Tuning a nanobody against a colicin D immunity domain

The target is a colicin D immunity protein domain-containing protein from the Chryseobacterium group. Its binding site spans helices and adjoining loops, mixing hydrophobic side chains with many acidic ones.

Target sequence: MNITRRELINICNRFLDDKISKEEIIHFATSVMFDDEDKYECEDEIVEEILAQWDNVHTQSKINTNSIKLLRNALLKMEL

Starting nanobody: QVQLVESGGGSVQAGGSLRLSCAASGYKLRRATIGWFRQAPGKEREGVAALNTRDGTTYYADSVKGRFTVSLDNAKNTVYLQMNSLKPEDTALYYCAATSRRYAPYDDPEEYSYWGQGTQVTVSA

Backbone model:
Amino acid sequence: MNITRRELINICNRFLDDKISKEEIIHFATSVMFDDEDKYECEDEIVEEILAQWDNVHTQSKINTNSIKLLRNALLKMEL
Amino acid sequence: QVQLVESGGGSVQAGGSLRLSCAASGYKLRRATIGWFRQAPGKEREGVAALNTRDGTTYYADSVKGRFTVSLDNAKNTVYLQMNSLKPEDTALYYCAATSRRYAPYDDPEEYSYWGQGTQVTVSA
């Protein structure tokens, strides 16, 4: 599965709607970046950087409502 | 969840060689930067070398350039630190560390999320 900017927008929206937790976002990011079954592709360098920040213990504070809203809006502008 | 395990440490005379290994249990290192750090007693932890597993780019501290080589064996999911021409000042506890950040500096431990417990390297005169 290739993880695109649209998939990250979906994840951001689900977080903002309380459908997924911060811990689920972190787990997803770790699973993509350290995938042992080759389930995920991540070709977009911006997507890769976002996932790496979600996976990093020193930047996981950016998984909050205000920051995710700003990120989602920035990703939407790139897709338009 | 990502667990790093170092091995290959030991005692050696000056001028000798050792090869350290760093393996990840249950995860692949294909989208990672792997750093080697060391800490001697009473000193701060310092960066030694790094490998970007995505493209094979390597970085070395000036103190080890030409003596140490970092490499990846994709089939074994293992990063190696080959240490040649060892000096007494290389005596330290050696750690491997990992981050999924593409552009992590070799000399900044704050950029690395996952750490091993370390393996001791002792170089006698």
């Amino acid at each position: 599965m290739n993880i695109t900017r649209r998939e990250l927008i979906n994840i951001c929206n689900r977080f903002l709607d309380d459908k997924i937790s911060k811990e689920e976002i972190i787990h997803f990011a770790t699973s993509v970046m350290f995938d042992d079954e080759d389930k995920y592709e991540c070709e977009d360098e911006i997507v890769e950087e976002i996932l790496a920040q979600w996976d990093n213990v020193h930047t996981q504070s950016k998984i909050n409502t205000n920051s995710i809203k700003l990120l989602r809006n920035a990703l939407l502008k790139m897709e338009l | 969840q990502v667990q790093l395990v170092e091995s290959g440490g030991g005692s050696v005379q000056a001028g000798g060689s050792l090869r350290l290994s760093c393996a990840a249990s249950g995860y692949k290192l294909r989208r990672a930067t792997i750093g080697w750090f060391r800490q001697a007693p009473g000193k701060e932890r310092e960066g030694v070398a790094a490998l970007n597993t995505r493209d094979g780019t390597t970085y070395y501290a000036d103190s080890v350039k030409g003596r140490f080589t970092v490499s990846l064996d994709n089939a074994k999911n293992t990063v190696y630190l080959q240490m040649n021409s060892l000096k007494p000042e290389d005596t330290a506890l050696y750690y491997c560390a990992a981050t999924s950040r593409r552009y992590a500096p070799y000399d900044d431990p704050e950029e690395y999320s996952y750490w091993g417990q370390g393996t001791q390297v002792t170089v006698s005169a």

Every structure and binding effect here is computed, not measured. Residues are numbered sequentially along each chain, not by an antibody scheme. Each variant mutates the nanobody and is compared with the running best, initially the starting design.

The first variant makes S100T, R101L and E111S in the CDR3 loop. Ser100 touches the target's Met33, Phe34, Ala52 and Asp55, Arg101 pairs with its Glu49, and Glu111's backbone bonds to its Asn56. What would you anticipate for binding?

Result: A predicted improvement, and all three carry forward. Thr100 and Ser111 keep the old contacts, while Leu101 trades the salt bridge for packing against the target's Ala52, Gln53 and Asn56. Closer packing or less negative charge may help, but the credit cannot be divided.

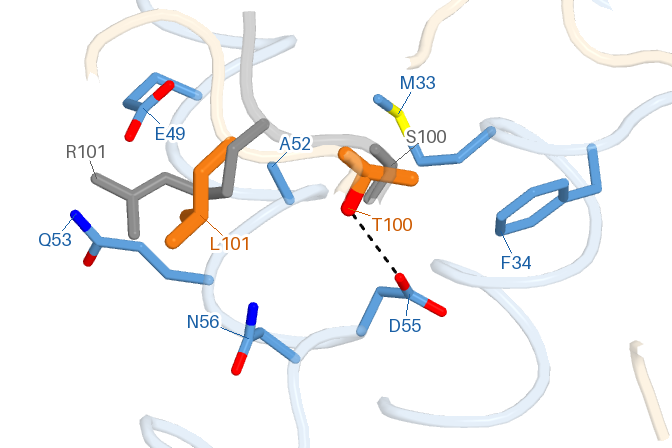
S100T and R101L near Met33, Phe34, Glu49 and Ala52, with old side chains gray, new ones orange and target residues blue. In every panel, a dashed line is a polar contact in that particular model; only those that persist from model to model count as bonds in the text.

In CDR1, Arg31 hydrogen-bonds to the target's backbone at Val32 and Tyr40, while Leu101 rests against its Ala52. Do R31S and L101P compromise binding?

Result: Yes, severely, as predicted: no reliable bound arrangement emerges. Serine probably lacks arginine's reach, and proline may distort CDR3.

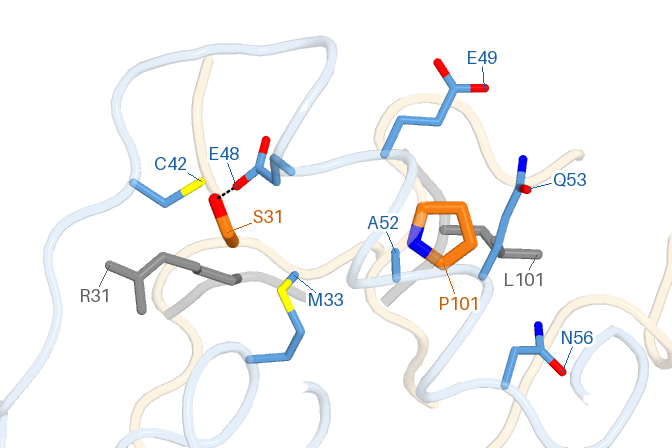
R31S and L101P with the target's Met33, Glu48 and Ala52.

Next come K28A in CDR1 and T53V in CDR2. Lys28 touches the target's Asp36 and pairs with its Asp38, while Thr53 has no lasting contact. Does this variant lose affinity?

Result: No, it gains predicted affinity and becomes the running best. Ala28 makes a backbone hydrogen bond to the target's Phe34, and Arg30 gains one to the backbone of its Asp35. CDR1 may sit better, though Val53 could contribute from outside the interface.

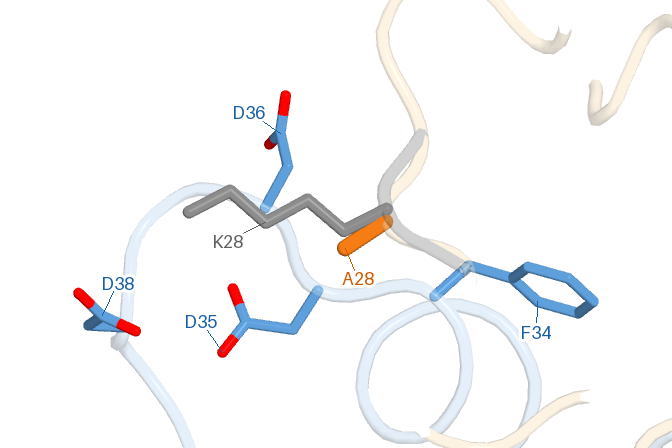
K28A beside the target's Phe34, Asp36 and Asp38.

Leu29 leans on the target's Phe34, and Ser113 in CDR3 hydrogen-bonds to its Asn56 and Val57. True or false: L29F with S113R weakens binding.

Result: True, and the predicted loss is large. Phe29 still meets the target's Phe34, but Arg113 swaps serine's bonds for a salt bridge to its Asp55, and Tyr112 loses a backbone bond to its His58. The longer side chain may displace this stretch of CDR3.

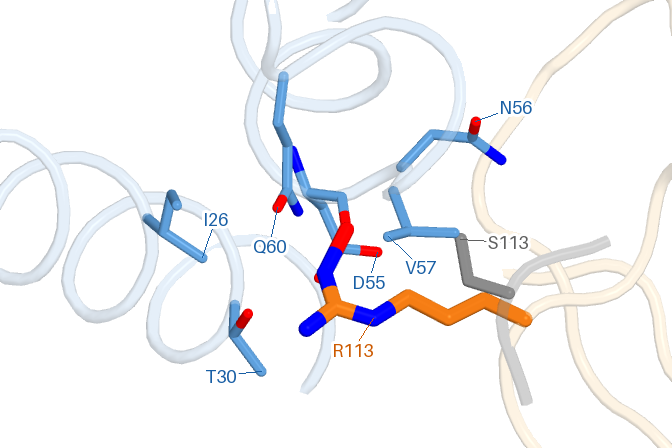
S113R near the target's Asp55, Asn56 and Val57.

Tyr27 in CDR1 lies against the target's Phe34. What would you expect from Y27G?

Result: An improvement in computed binding, so Gly27 is kept. It only grazes the target's Phe34 and Asp36, and Leu29 also eases away from that phenylalanine. Lost contacts don't explain a gain; perhaps glycine relieves crowding or permits a better loop shape.

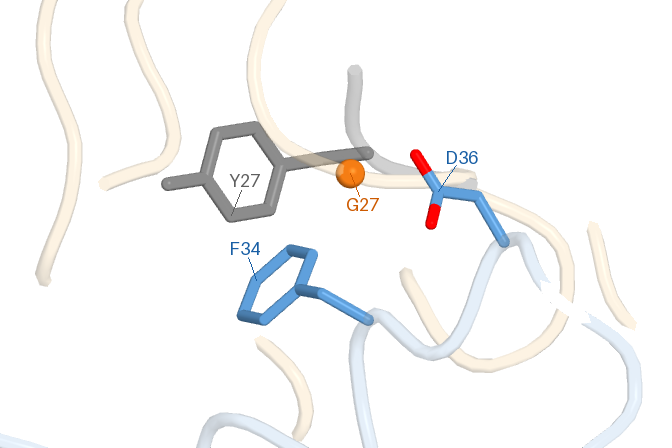
Y27G beside the target's Phe34 and Asp36.

Does G27M, replacing that lightly touching glycine with a flexible hydrophobic residue, compromise binding?

Result: Yes, predicted binding falls sharply. Met27 reaches the target's Phe34, but the nanobody's framework residue Val2 loses its contact there. With both tyrosine and methionine trailing glycine, bulk seems unwelcome here.

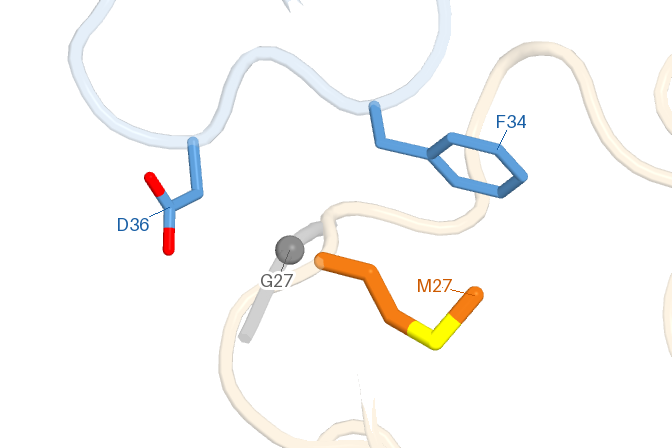
G27M with the target's Phe34 and Asp36.

R31G removes the arginine that bonds to the target's backbone, while P109I and E110Y change CDR3 residues that skim its His58. Is affinity lost?

Result: Yes, a great deal in the prediction. All three new residues make only faint contact, and Arg30 loses its salt bridge to the target's Asp35. Losing Arg31's bonds is a plausible cause, though not an isolated one.

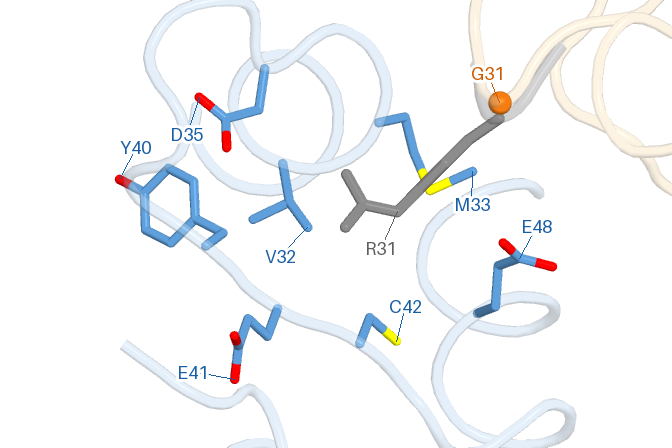
R31G near the target's Val32, Met33 and Tyr40.

Leu101 nestles against the target's Ala52, Gln53 and Asn56. True or false: L101I binds less well than the running best.

Result: False; it is predicted to bind about as well. Isoleucine covers the same residues, suggesting that either branched shape fits. Leucine stays.

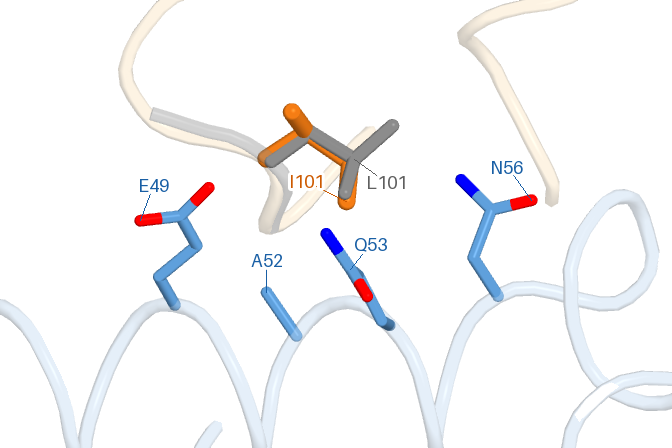
L101I against the target's Ala52, Gln53 and Asn56.

G27Y and A28K restore the original residues facing the target's Phe34 and Asp36, and T100A removes a hydroxyl bonded to its Asp55. What outcome would you anticipate?

Result: A steep predicted decline. Ala100 keeps the hydrophobic contacts without the hydrogen bond, and Arg30 shifts from the target's Asp35 to its Asp38. Renewed bulk in CDR1 may unseat that loop.

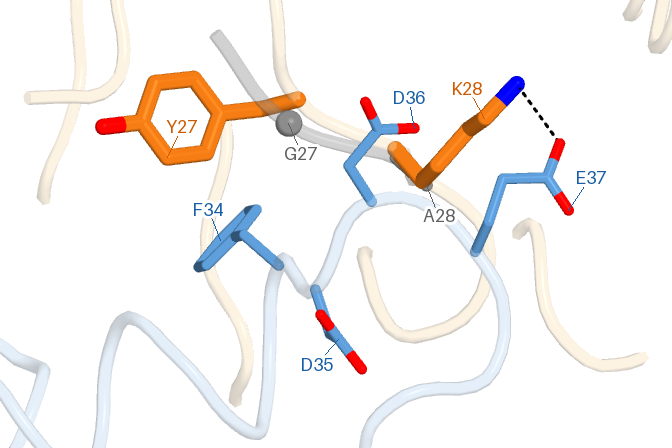
G27Y and A28K beside the target's Phe34, Asp35 and Asp36.

Arg30 holds the target's Asp35 by both side chain and backbone, and Leu101 covers its Ala52. Do R30K and L101G compromise binding?

Result: Yes, computed binding weakens. Lys30 pairs with the target's Asp38 instead, Gly101 hardly reaches the surface, and Ser113 loses its hydrogen bonds. Keeping the positive charge may be insufficient, or the missing leucine may loosen CDR3.

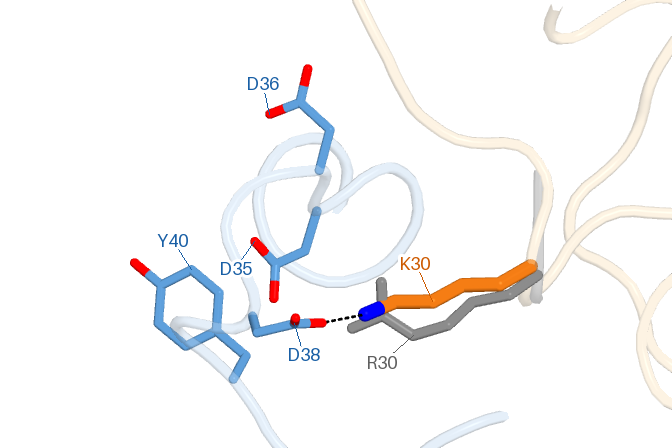
R30K near the target's Asp35 and Asp38.

Ala28 bonds backbone to backbone with the target's Phe34 and touches its Asp36. Does the A28N variant lose affinity?

Result: No, predicted affinity is preserved. Asparagine keeps both interactions, as suits a position that seems to work through its backbone. Alanine remains.

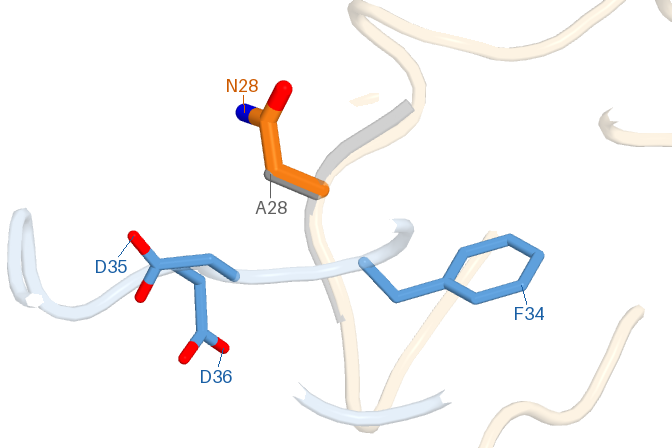
A28N beside the target's Phe34 and Asp36.

Tyr103 in CDR3 hydrogen-bonds to the target's Glu45. True or false: Y103R weakens binding.

Result: False; modelled binding is about the same, and tyrosine stays. Arg103 merely brushes the target's Glu49. The tyrosine's bond appears dispensable, and the added charge finds no firm partner.

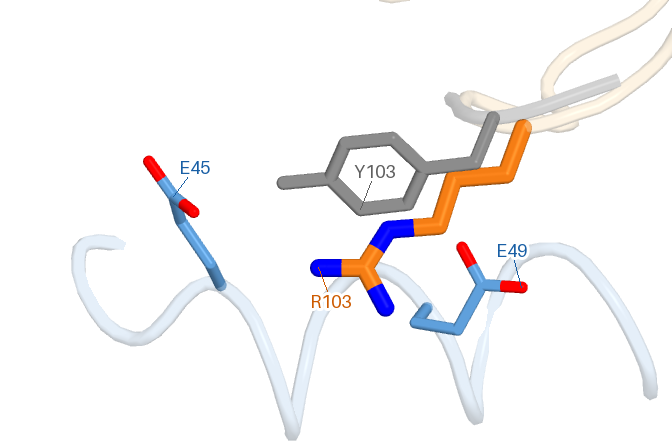
Y103R near the target's Glu45 and Glu49.

Pro109 sits lightly by the target's His58, while Ser113 bonds to its Asn56 and Val57. What would you expect from P109Y with S113F?

Result: A large predicted decline. Tyr109 finds no stable contact. Phe113 lies on the target's loop without serine's hydrogen bonds, and Tyr112 again loses its bond to the target's His58. The ring may be too large for this spot.

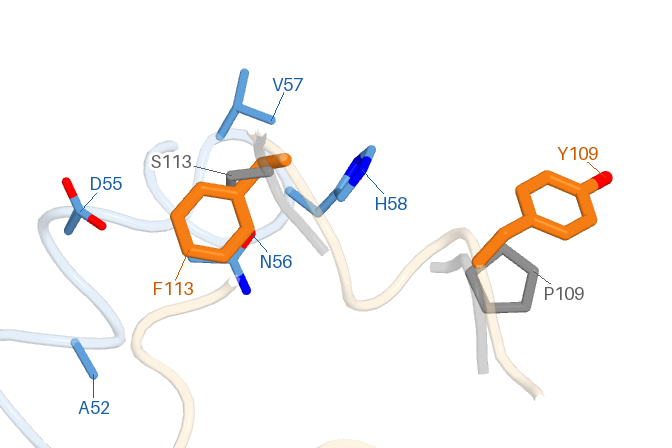
P109Y and S113F with the target's Asn56, Val57 and His58.

Leu29 grazes the target's Phe34, Arg31 bonds to its backbone, and Tyr114 in CDR3 contacts its Phe34 and Asp55. Do L29F, R31K and Y114E compromise binding?

Result: Yes, drastically in the prediction, with no dependable complex to inspect. Glutamate could be repelled by the target's Asp55, but any of the three might be responsible.

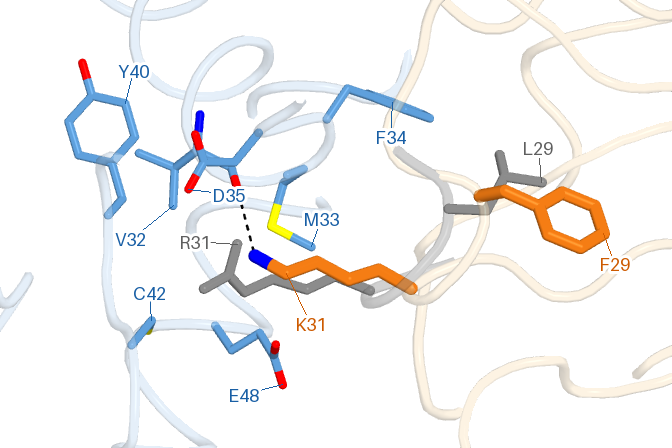
L29F and R31K near the target's Val32, Phe34 and Tyr40.

R31Q alone changes the arginine that reaches the target's backbone at Val32 and Tyr40. Is affinity lost?

Result: Yes, predicted affinity drops. Gln31 bonds to the target's backbone at Val32 and Met33 but misses Tyr40. Arginine's length and charged, hydrogen-bonding tip probably suit this acidic region better.

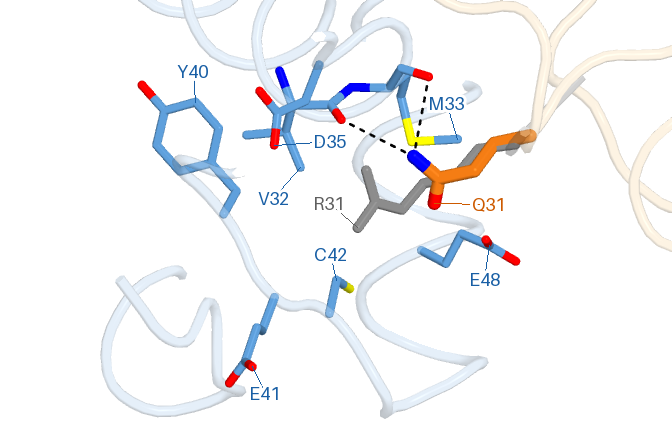
R31Q with the target's Val32, Met33 and Tyr40.

Ala28 adjoins the target's Asp36, and Thr100 bonds to its Asp55. True or false: A28K with T100A binds less well.

Result: True, as modelled. Lys28 gains a salt bridge to the target's Asp38, but Ala100 cannot bond to its Asp55, which may outweigh that. The decline is milder than when G27Y accompanied this pair, further supporting glycine.

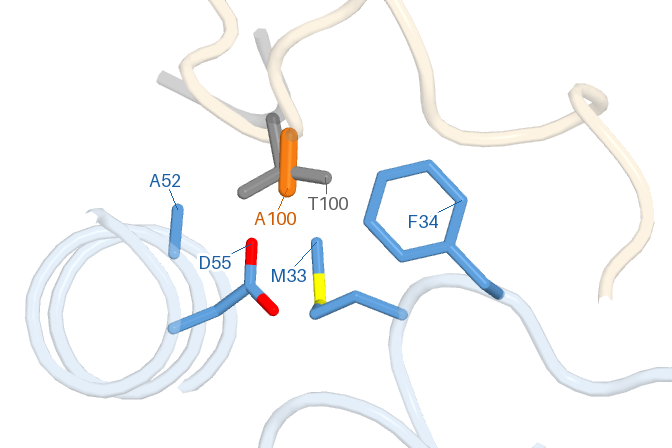
T100A near the target's Met33, Phe34, Ala52 and Asp55.

Gly27, Ala28 and Arg30 line the target's stretch from Phe34 to Asp36. What would you anticipate from G27Y, A28K and R30K?

Result: A major predicted decline. Both lysines pair with the target's Asp38, while the backbone bonds to its Phe34 and Asp35 disappear. Those salt bridges seem a poor substitute for a closely seated loop.

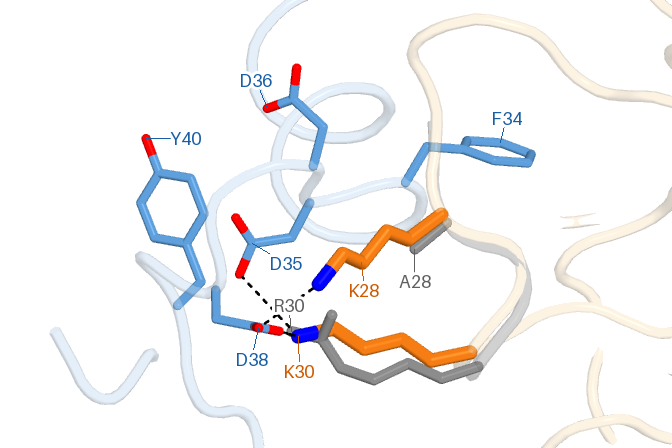
A28K and R30K with the target's Phe34, Asp35 and Asp38.

Arg102 in CDR3 forms salt bridges with the target's Glu45 and Glu48, and Ser113 bonds to its Asn56 and Val57. Do R102G and S113Q compromise binding?

Result: Yes, computed binding is far weaker. Gln113 bonds extensively along the target's Asp55 to Val57, while Gly102 offers only a backbone bond to its Glu49. The lost salt bridges may dominate, or glutamine may be too large despite its bonds.

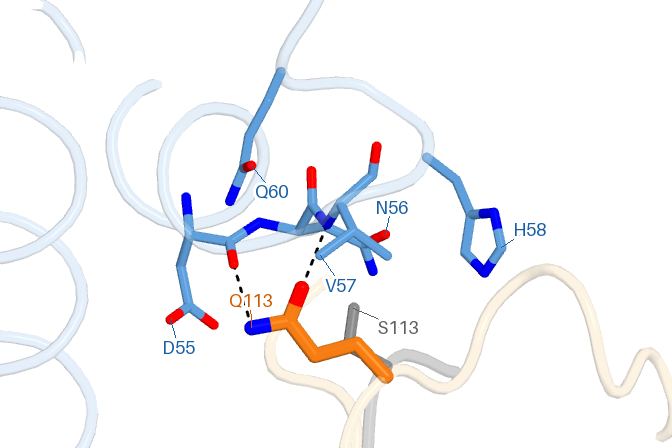
S113Q beside the target's Asp55, Asn56 and Val57.

Ala28 sits against the target's Phe34 and Asp36, and Thr99 in CDR3 just reaches its Asn56. Does the A28V, T99I variant lose affinity?

Result: No, predicted affinity holds about level, and neither mutation is adopted. Both replacements keep the old contacts, suggesting some room for modest hydrophobic side chains.

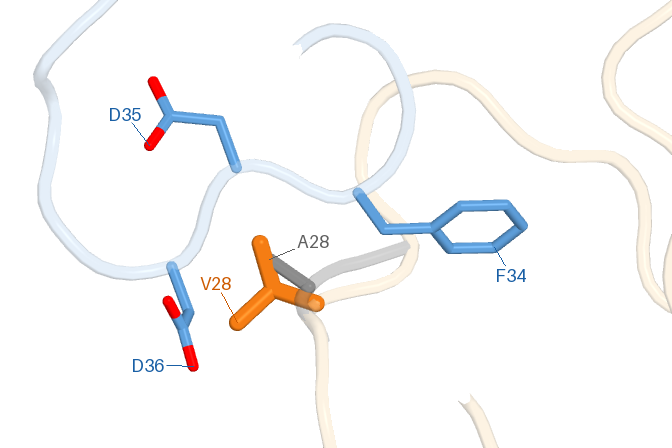
A28V near the target's Phe34 and Asp36.

The best design overall carries Y27G, K28A, T53V, S100T, R101L and E111S. It is predicted to bind far better than the start, with a confidently modelled interface.

Final sequence: QVQLVESGGGSVQAGGSLRLSCAASGGALRRATIGWFRQAPGKEREGVAALNVRDGTTYYADSVKGRFTVSLDNAKNTVYLQMNSLKPEDTALYYCAATTLRYAPYDDPESYSYWGQGTQVTVSA

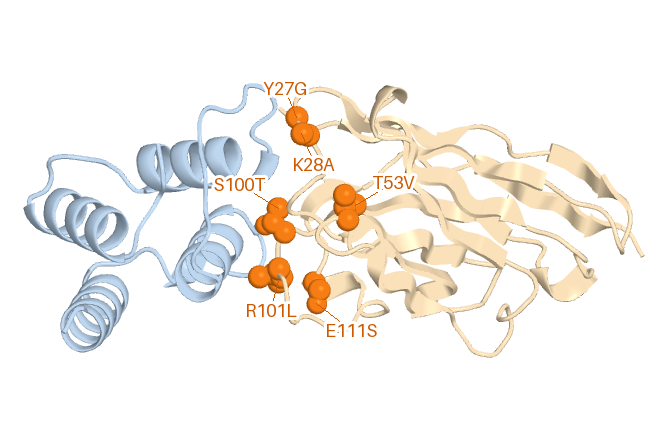
The final complex, with the target pale blue, the nanobody pale orange and the changed side chains as orange spheres.

The predictions favor a CDR1 that lies close to the target's Phe34 and Asp35, with glycine at 27, a modest neutral residue at 28 and arginines at 30 and 31. Gly27 and Arg31 have the firmest support, from single mutations.

In CDR3, they favor a small hydroxyl side chain at 100 for the target's Asp55, leucine or isoleucine at 101 over its Ala52, and serine at 113 against its Asn56 and Val57. The nanobody's Arg54 and Arg102 meet the target's helical glutamates, while Val2 and Tyr114 contact its Phe34. Much of this rests on contacts and combined mutations, so it is less certain.

The predictions argue against bulk at 27, replacing Arg31 and, more tentatively, larger residues at 113. Even on this acidic target, an extra salt bridge appears to be no bargain when it costs close packing or backbone hydrogen bonds.